Scientist: The target is an ankyrin repeat domain-containing protein from Burkholderia, possibly one domain of it. Its sequence is: MSIAWDGITGADVLDDAQVASRHALADAARKGDWATMLDCIAKEYKLVNATRLGGTSLLTPLHQAAYGGAPQAVVVELLQRGAWRMLRDATGARPVDIAAQRGHRHLIDLLTPQPRRVVPDETLRDIQRHFHERILGRIAYLRADALRLPELEPLLELDAQAERVWFGVPGMYGGFGYALRTDGAAAVLVSESWSRVVGGSGQRHEITARGCTLVKEGFV

The starting design is a 65-residue minibinder: QFDLSKFDPSDAKSAKKAMKLLEKMFTNGISKEDEKKLAKLMATFSPEQLEVVDEFIELLKKKRQ

Folding the sequences together gives this model.
Amino acid sequence: MSIAWDGITGADVLDDAQVASRHALADAARKGDWATMLDCIAKEYKLVNATRLGGTSLLTPLHQAAYGGAPQAVVVELLQRGAWRMLRDATGARPVDIAAQRGHRHLIDLLTPQPRRVVPDETLRDIQRHFHERILGRIAYLRADALRLPELEPLLELDAQAERVWFGVPGMYGGFGYALRTDGAAAVLVSESWSRVVGGSGQRHEITARGCTLVKEGFV
Amino acid sequence: QFDLSKFDPSDAKSAKKAMKLLEKMFTNGISKEDEKKLAKLMATFSPEQLEVVDEFIELLKKKRQ
């Protein structure tokens, strides 16, 4: 089962059944119906980090569990299903920040990020900026306003064996597979992308704080 | 035969609908409306799932011959 970045924020790139599922998840999470929220995710595992379609808050199910003071068992199940501690909402808050602000001390330990790698913040932000520019250039023919582009902080907490994240782009019939390689403080994001709209469209980029280099192309 | 082993239940429904649209495309051509529907159905497919779609398209091309 591949790790995915769910970047879809607009309803118009999804079919009606997909829209209904995401609304049901968002509604359950907001009102603290943890059982329904978890059932939605169990049926569609790719939704574990999804945010409300058409919303601007960028609250994931884990953010909502932190806000509502969910039982530890709910948070444990979200984490087991791939919820990311290091995702930020629109204000920049991680789930642990929300739990602390709300006084939900029983969740602090579970929600505290446990990064497996350290990359200077400025370096990771520069890599992310270059990655986002590369994505936007590649998908310029599509509506990017329905997408939240990948944020790289969660990569710091991923298991070493989970090396690649998939960002599928609606209308591209493809997307971006990316992984962060680190050597001390040095970091390189390796991104491979395909668009089945254009034959032979495989591209591989290496992205550092200094910029983005195309290292291979034309593959299928 | 479309290999659904790479699709969990939530994806399998979208995959079956996408397959029907792909079959229609190879028989009668596809409208802009159906093309948009196909894009939406496949919006969340993984790389492995997209490869299965590619294999299905190749089978459809062989059947047309």
């Amino acid at each position: 089962m591949s790790i995915a970045w769910d970047g879809i924020t607009g309803a118009d790139v999804l079919d009606d059944a997909q829209v209904a599922s995401r609304h049901a998840l968002a509604d359950a999470a907001r009102k603290g119906d943890w059982a329904t929220m978890l059932d939605c995710i169990a049926k569609e595992y790719k939704l574990v980090n999804a945010t409300r379609l058409g919303g601007t808050s960028l609250l994931t199910p884990l953010h909502q569990a932190a806000y509502g003071g969910a039982p530890q068992a709910v948070v444990v199940e979200l984490l087991q299903r791939g919820a990311w501690r290091m995702l930020r909402d629109a204000t920049g808050a991680r789930p642990v920040d929300i739990a602390a602000q709300r006084g939900h001390r029983h969740l602090i330990d579970l929600l505290t990020p446990q990064p497996r790698r350290v990359v200077p913040d400025e370096t990771l932000r520069d890599i992310q900026r270059h990655f986002h520019e590369r994505i936007l250039g590649r998908i310029a023919y599509l509506r990017a306003d329905a997408l939240r582009l990948p944020e790289l902080e969660p990569l710091l907490e991923l298991d070493a064996q989970a090396e690649r994240v998939w960002f599928g782009v609606p209308g591209m019939y493809g997307g971006f597979g990316y992984a962060l390689r680190t050597d001390g403080a040095a970091a390189v994001l390796v991104s491979e992308s395909w668009s089945r709209v254009v034959g032979g469209s495989g591209q591989r980029h290496e992205i550092t704080a200094r910029g983005c280099t195309l290292v291979k192309e034309g593959f299928v | 035969q479309f290999d659904l082993s790479k699709f969990d239940p939530s994806d399998a429904k979208s995959a079956k609908k996408a397959m029907k649209l792909l079959e229609k495309m190879f028989t009668n051509g596809i409208s802009k409306e159906d093309e948009k529907k196909l894009a939406k159905l496949m919006a969340t497919f993984s790389p492995e799932q997209l490869e299965v779609v590619d294999e299905f398209i190749e089978l459809l091309k062989k059947k047309r011959q």

Where do they meet?

Colleague: The target's site includes an aromatic patch around Trp166 and Tyr173, along with polar residues such as Asp15, Gln18, Lys46 and Arg196. All structures and binding outcomes here are computed, not measured in a lab.

Scientist: Take L50Q. The binder's Leu50, in helix 3, rests against the target's Tyr173, Gly174 and Arg196. Good or bad for predicted binding?

Colleague: Very bad. The binder can no longer be placed reliably on the target. A polar amide is probably a poor substitute for leucine against this partly aromatic surface.

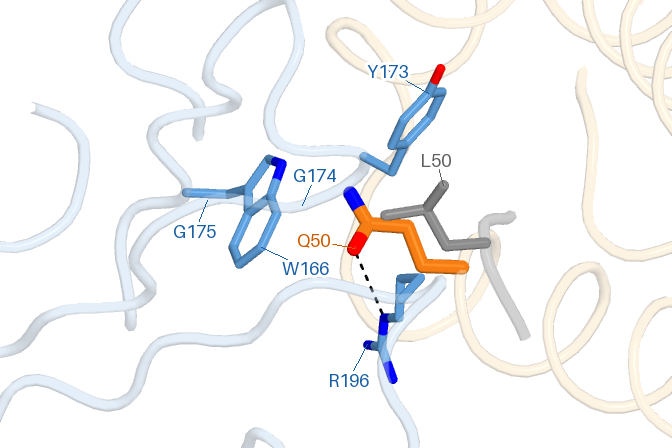
L50Q beside target Trp166, Tyr173 and Arg196, with the old side chain gray, the new one orange and target residues blue. The close-ups each come from a single predicted structure, whose polar contacts are dashed; the text counts only contacts that most of the models share.

Scientist: Consider F45E with P47W. The binder's Phe45, in the loop before helix 3, hydrogen-bonds through backbone to target Trp166, and Pro47 lies against that tryptophan. Is this mutant expected to bind less well than the running best?

Colleague: Yes, much weaker binding is predicted, with no dependable arrangement of the complex. Trading an aromatic ring for a charge, or a compact proline for a bulky residue, could disrupt this corner, but their effects can't be separated.

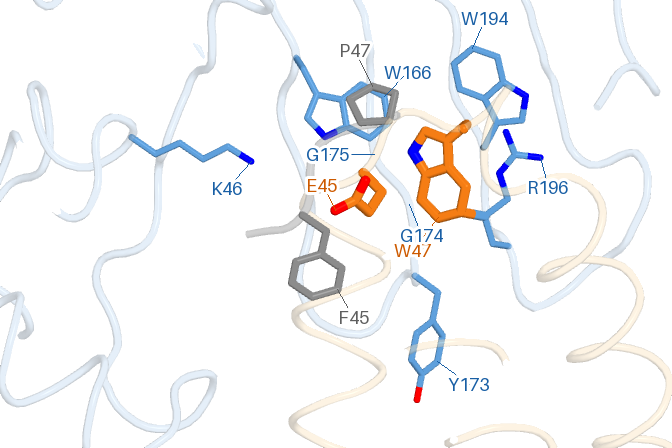
F45E and P47W near target Lys46, Trp166, Tyr173 and Trp194.

Scientist: In helix 2, the binder's Leu41 contacts target Asp15. Does L41V weaken or strengthen the modelled association?

Colleague: It does neither, so leucine stays. The shorter valine only grazes the target's Asp15 and Gln18, while binder Lys17 gains a salt bridge to Asp15. The loss and gain may cancel.

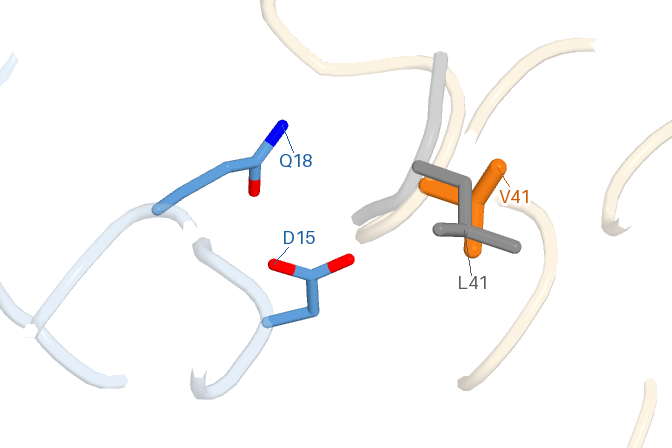
L41V with target Asp15 and Gln18.

Scientist: Also in helix 2, Ala39 touches target Tyr173, while Lys40 lies along the target's Val13, Leu14 and Asp15 and has a backbone hydrogen bond with Gln18. Is A39T with K40E predicted to be good or bad?

Colleague: Bad by a wide margin, and the binder's placement becomes uncertain. Glutamate may be repelled by Asp15, or threonine may crowd Tyr173, but this mutant isolates neither.

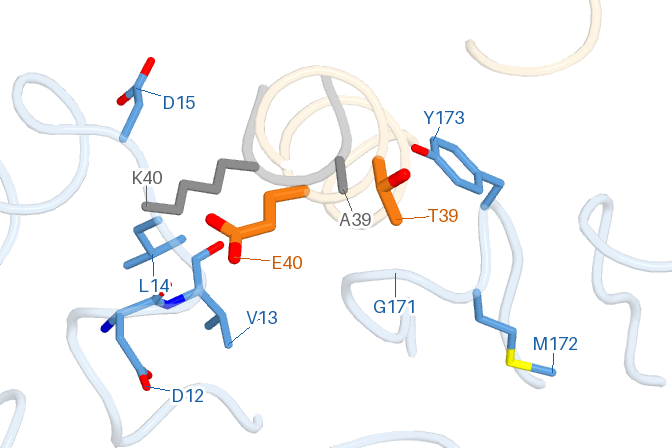
A39T and K40E laid onto the earlier design's pose, near target Val13, Leu14, Asp15 and Tyr173.

Scientist: The binder's Asp8, in the loop before helix 1, brushes target Tyr45. Should we expect D8P to bind less well?

Colleague: No, comparable binding is expected, and the change isn't kept. Proline makes no lasting target contact, which suggests that the light touch contributes little.

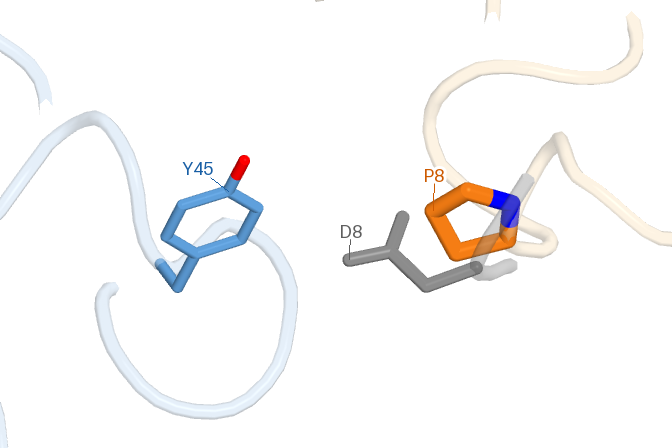
D8P with target Tyr45.

Scientist: K40T replaces the lysine lying along target Val13 to Asp15, and Q49Y replaces a helix 3 glutamine that hydrogen-bonds to target Lys46. Together, do they weaken or strengthen the computed association?

Colleague: They are predicted to weaken it greatly, leaving no trustworthy binding geometry. Threonine lacks lysine's reach and charge, and tyrosine may not reproduce glutamine's hydrogen bond. Either could be responsible.

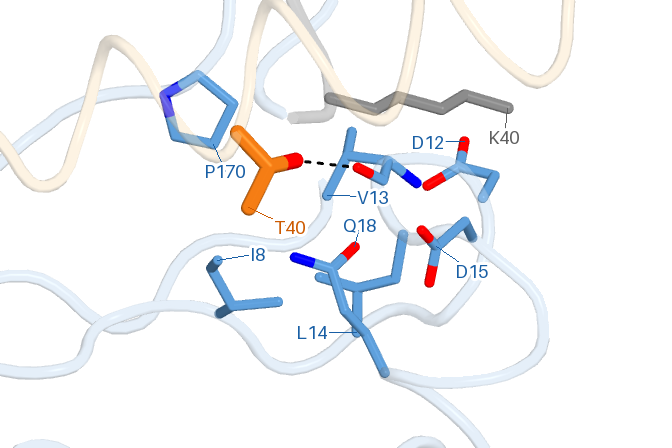
K40T near target Val13, Leu14, Asp15 and Gln18.

Scientist: L50A trims the binder leucine that meets the target's Tyr173, Gly174 and Arg196. Good or bad for modelled binding?

Colleague: Very bad in the prediction, which finds no convincing fit. Alanine is nonpolar but small, so this position seems to need bulk as well as hydrophobicity.

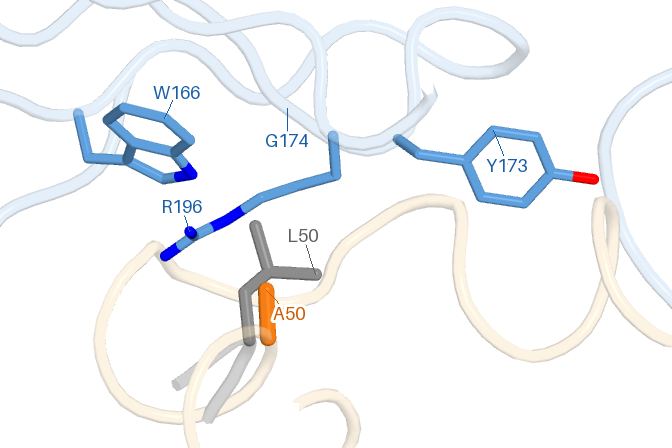
L50A with target Trp166, Tyr173, Gly174 and Arg196.

Scientist: What about K40L alone, replacing the lysine against the target's Val13, Leu14 and Asp15? Is it expected to bind less well than the running best?

Colleague: Yes, far weaker binding is predicted, and the contacts are too uncertain to read. Hydrophobicity alone apparently isn't enough. Lysine probably offers both a long stem for packing and a positive charge near Asp15, a combination that glutamate and threonine also lack.

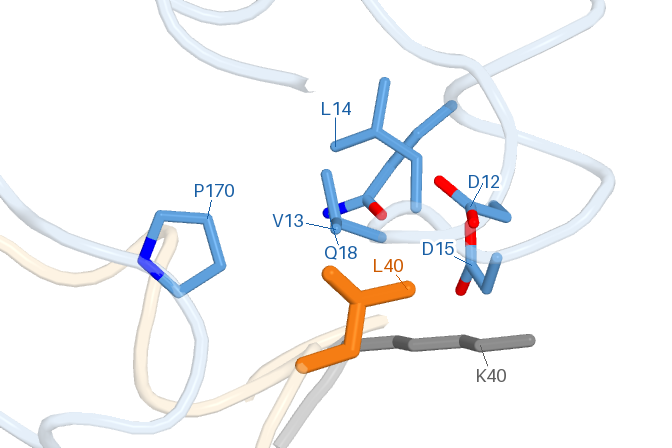
K40L laid onto the earlier design's pose, beside target Val13, Leu14, Asp15 and Gln18.

Scientist: L50F puts a ring where leucine meets target Tyr173, Gly174 and Arg196. Does it weaken or strengthen the predicted association?

Colleague: It strengthens it, and this mutant becomes the running best. Phe50 keeps those partners and also reaches target Trp166, so the larger ring probably fills the aromatic patch better. Elsewhere, binder Thr44 gains a hydrogen bond to target Gln18, and binder Asp54 stops packing against Arg196, though their salt bridge remains.

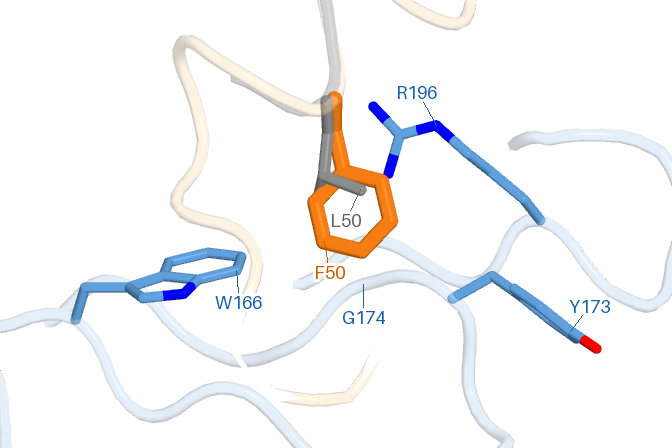
L50F among target Trp166, Tyr173, Gly174 and Arg196.

Scientist: With Phe50 in place, the binder's Asp8 has no persistent target contact. Is D8P good or bad here?

Colleague: Neither, by the prediction, so aspartate stays. Proline doesn't engage the target either, and the loop seems to tolerate its rigidity.

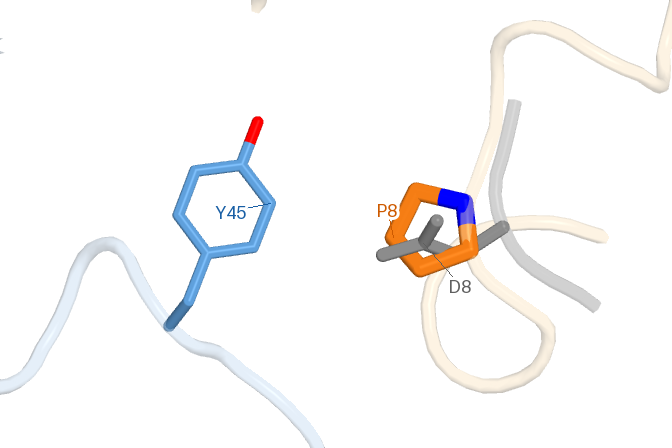
D8P in the Phe50 design, with target Tyr45.

Scientist: Q1S and K63L change the binder's first residue and the far end of helix 3, both off the interface. Would one expect the pair to bind less well?

Colleague: No, similar binding is expected, and neither is carried forward. The new side chains also stay clear of the target, which is presumably why so little changes.

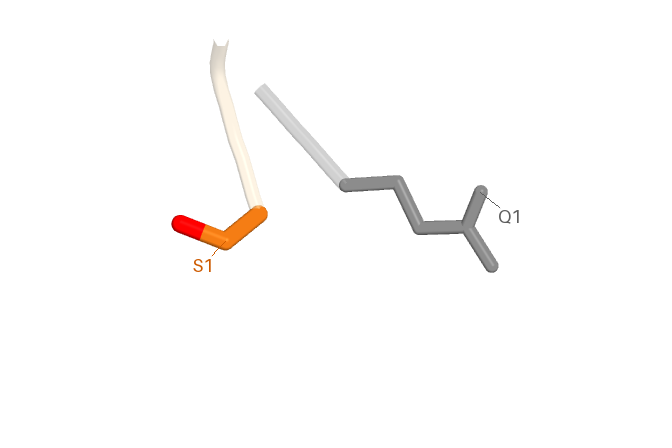
Q1S, with no target residue close enough to draw.

Scientist: The binder's Asp54, in helix 3, forms that salt bridge with target Arg196. Does D54G weaken or strengthen the modelled association?

Colleague: It is predicted to strengthen it, so Gly54 joins the running best. Glycine has no stable target contact itself, but the binder's Leu22 and Met42 now meet target Val197, and Pro47 reaches target Trp194. Removing the side chain may let the binder settle into nonpolar packing worth more than the salt bridge.

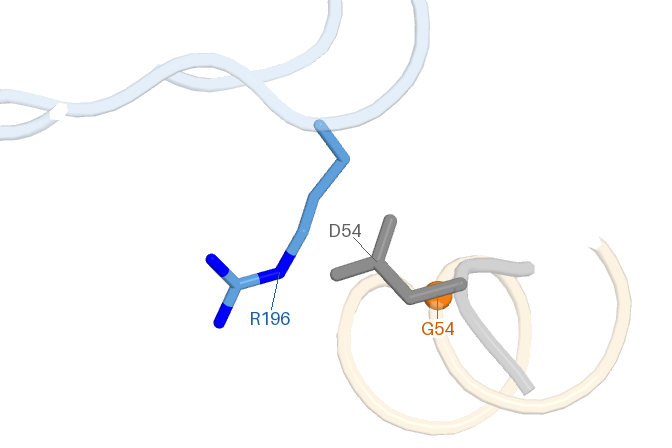
D54G with target Arg196.

Scientist: F45M changes the binder's loop residue that has a backbone hydrogen bond with target Trp166. Good or bad for computed binding?

Colleague: Very bad, so phenylalanine stays. Met45 keeps the hydrogen bond, so the contacts don't explain the drop. Perhaps the ring supports the loop's shape, which would also fit the mutant containing F45E.

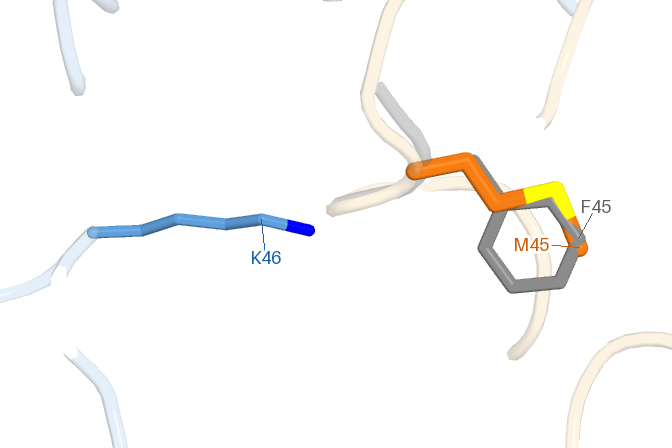
F45M with target Lys46.

Scientist: In helix 1, the binder's Ser14 just skims target Asp15. Would S14Q be expected to bind less well than the running best?

Colleague: No, better binding is predicted, and the change is kept. Gln14 only brushes the target's Gln18 and Lys46. A longer polar side chain may suit those neighbours, but such faint contacts don't establish a reason.

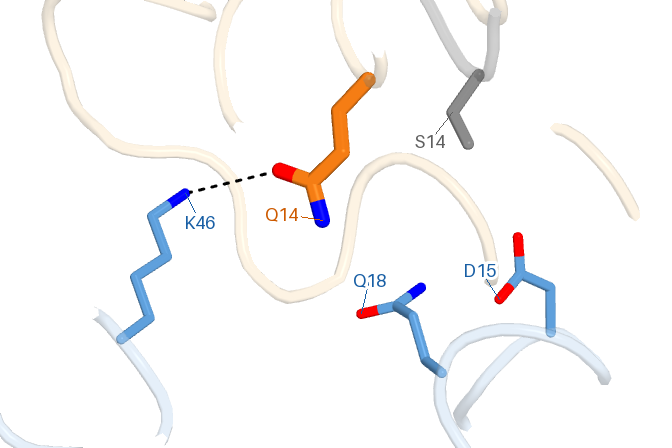
S14Q with target Asp15, Gln18 and Lys46.

Scientist: G54D puts aspartate back where the binder's glycine has no regular target partner. Does that weaken or strengthen the modelled association?

Colleague: It weakens it, so glycine stays. The salt bridge with target Arg196 returns, but the binder's Pro47 and Phe50 both lose contact with target Trp194. That supports the idea that aspartate here comes at the cost of better packing.

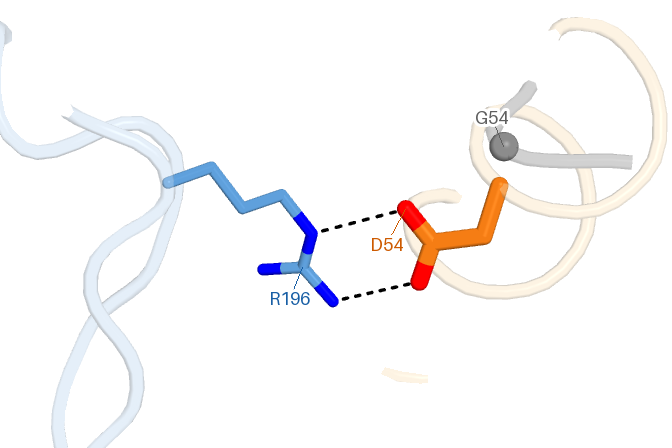
G54D with target Arg196.

Scientist: Consider F2I with L41V. The binder's Phe2, in the opening loop, is off the interface, and Leu41 now only grazes target Asp15 and Gln18. Good or bad for predicted binding?

Colleague: Good, and both are kept. Ile2 doesn't engage the target, Val41 sits against Asp15, and binder Lys17 gains a salt bridge to that aspartate. Valine may make room for the lysine. However, L41V alone gives the same bridge in the starting design without a predicted benefit, so the gain could depend on F2I or on the changes adopted in between.

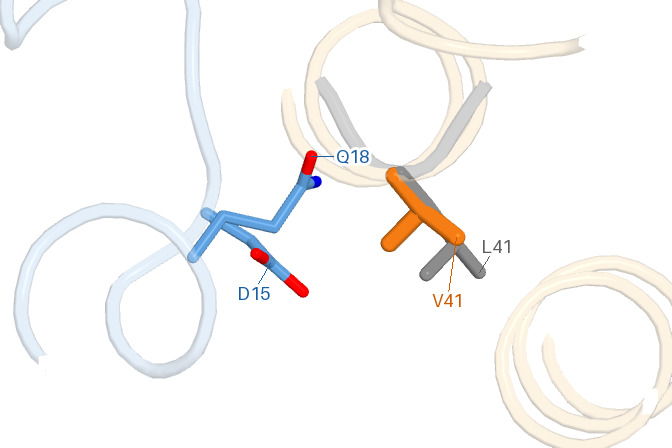
L41V beside target Asp15 and Gln18.

Scientist: Which design is best overall?

Colleague: The one carrying F2I, S14Q, L41V, L50F and D54G. It is predicted to bind far better than the start, with a confidently modelled interface. Its sequence is: QIDLSKFDPSDAKQAKKAMKLLEKMFTNGISKEDEKKLAKVMATFSPEQFEVVGEFIELLKKKRQ

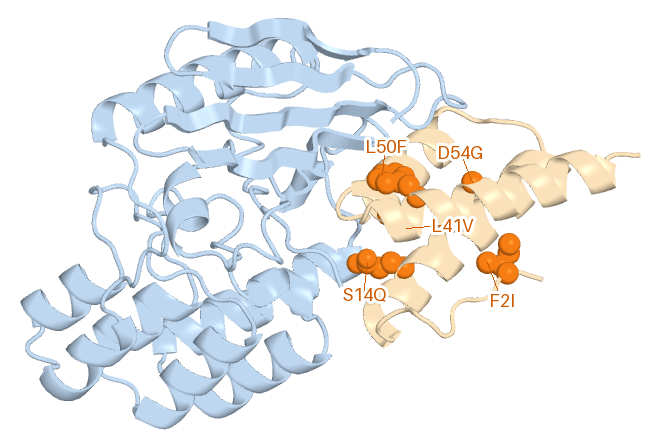
The whole final complex, with the target pale blue, the binder pale orange and side chains that differ from the start as orange spheres.

Scientist: So what does this target want from a binder?

Colleague: The predictions favor nonpolar packing on the target's Trp166, Tyr173 and Trp194. The binder supplies an aromatic ring at position 50, supported by Pro47, Leu38 and Met42. Glycine is favored over aspartate at 54, apparently because it allows that packing, and phenylalanine is preferred at 45, though its visible contact is through backbone.

Around target Asp15, they favor a long, positive side chain at binder position 40. The best design also has Lys17 and Val41 there, with glutamine preferred over serine at 14. Target Lys46 is met by the binder's acidic Asp11 and by hydrogen bonds with Thr44 and Gln49.

The predictions argue against small or polar residues at binder position 50, methionine at 45, giving up Lys40, and securing a salt bridge to target Arg196 at the expense of aromatic packing.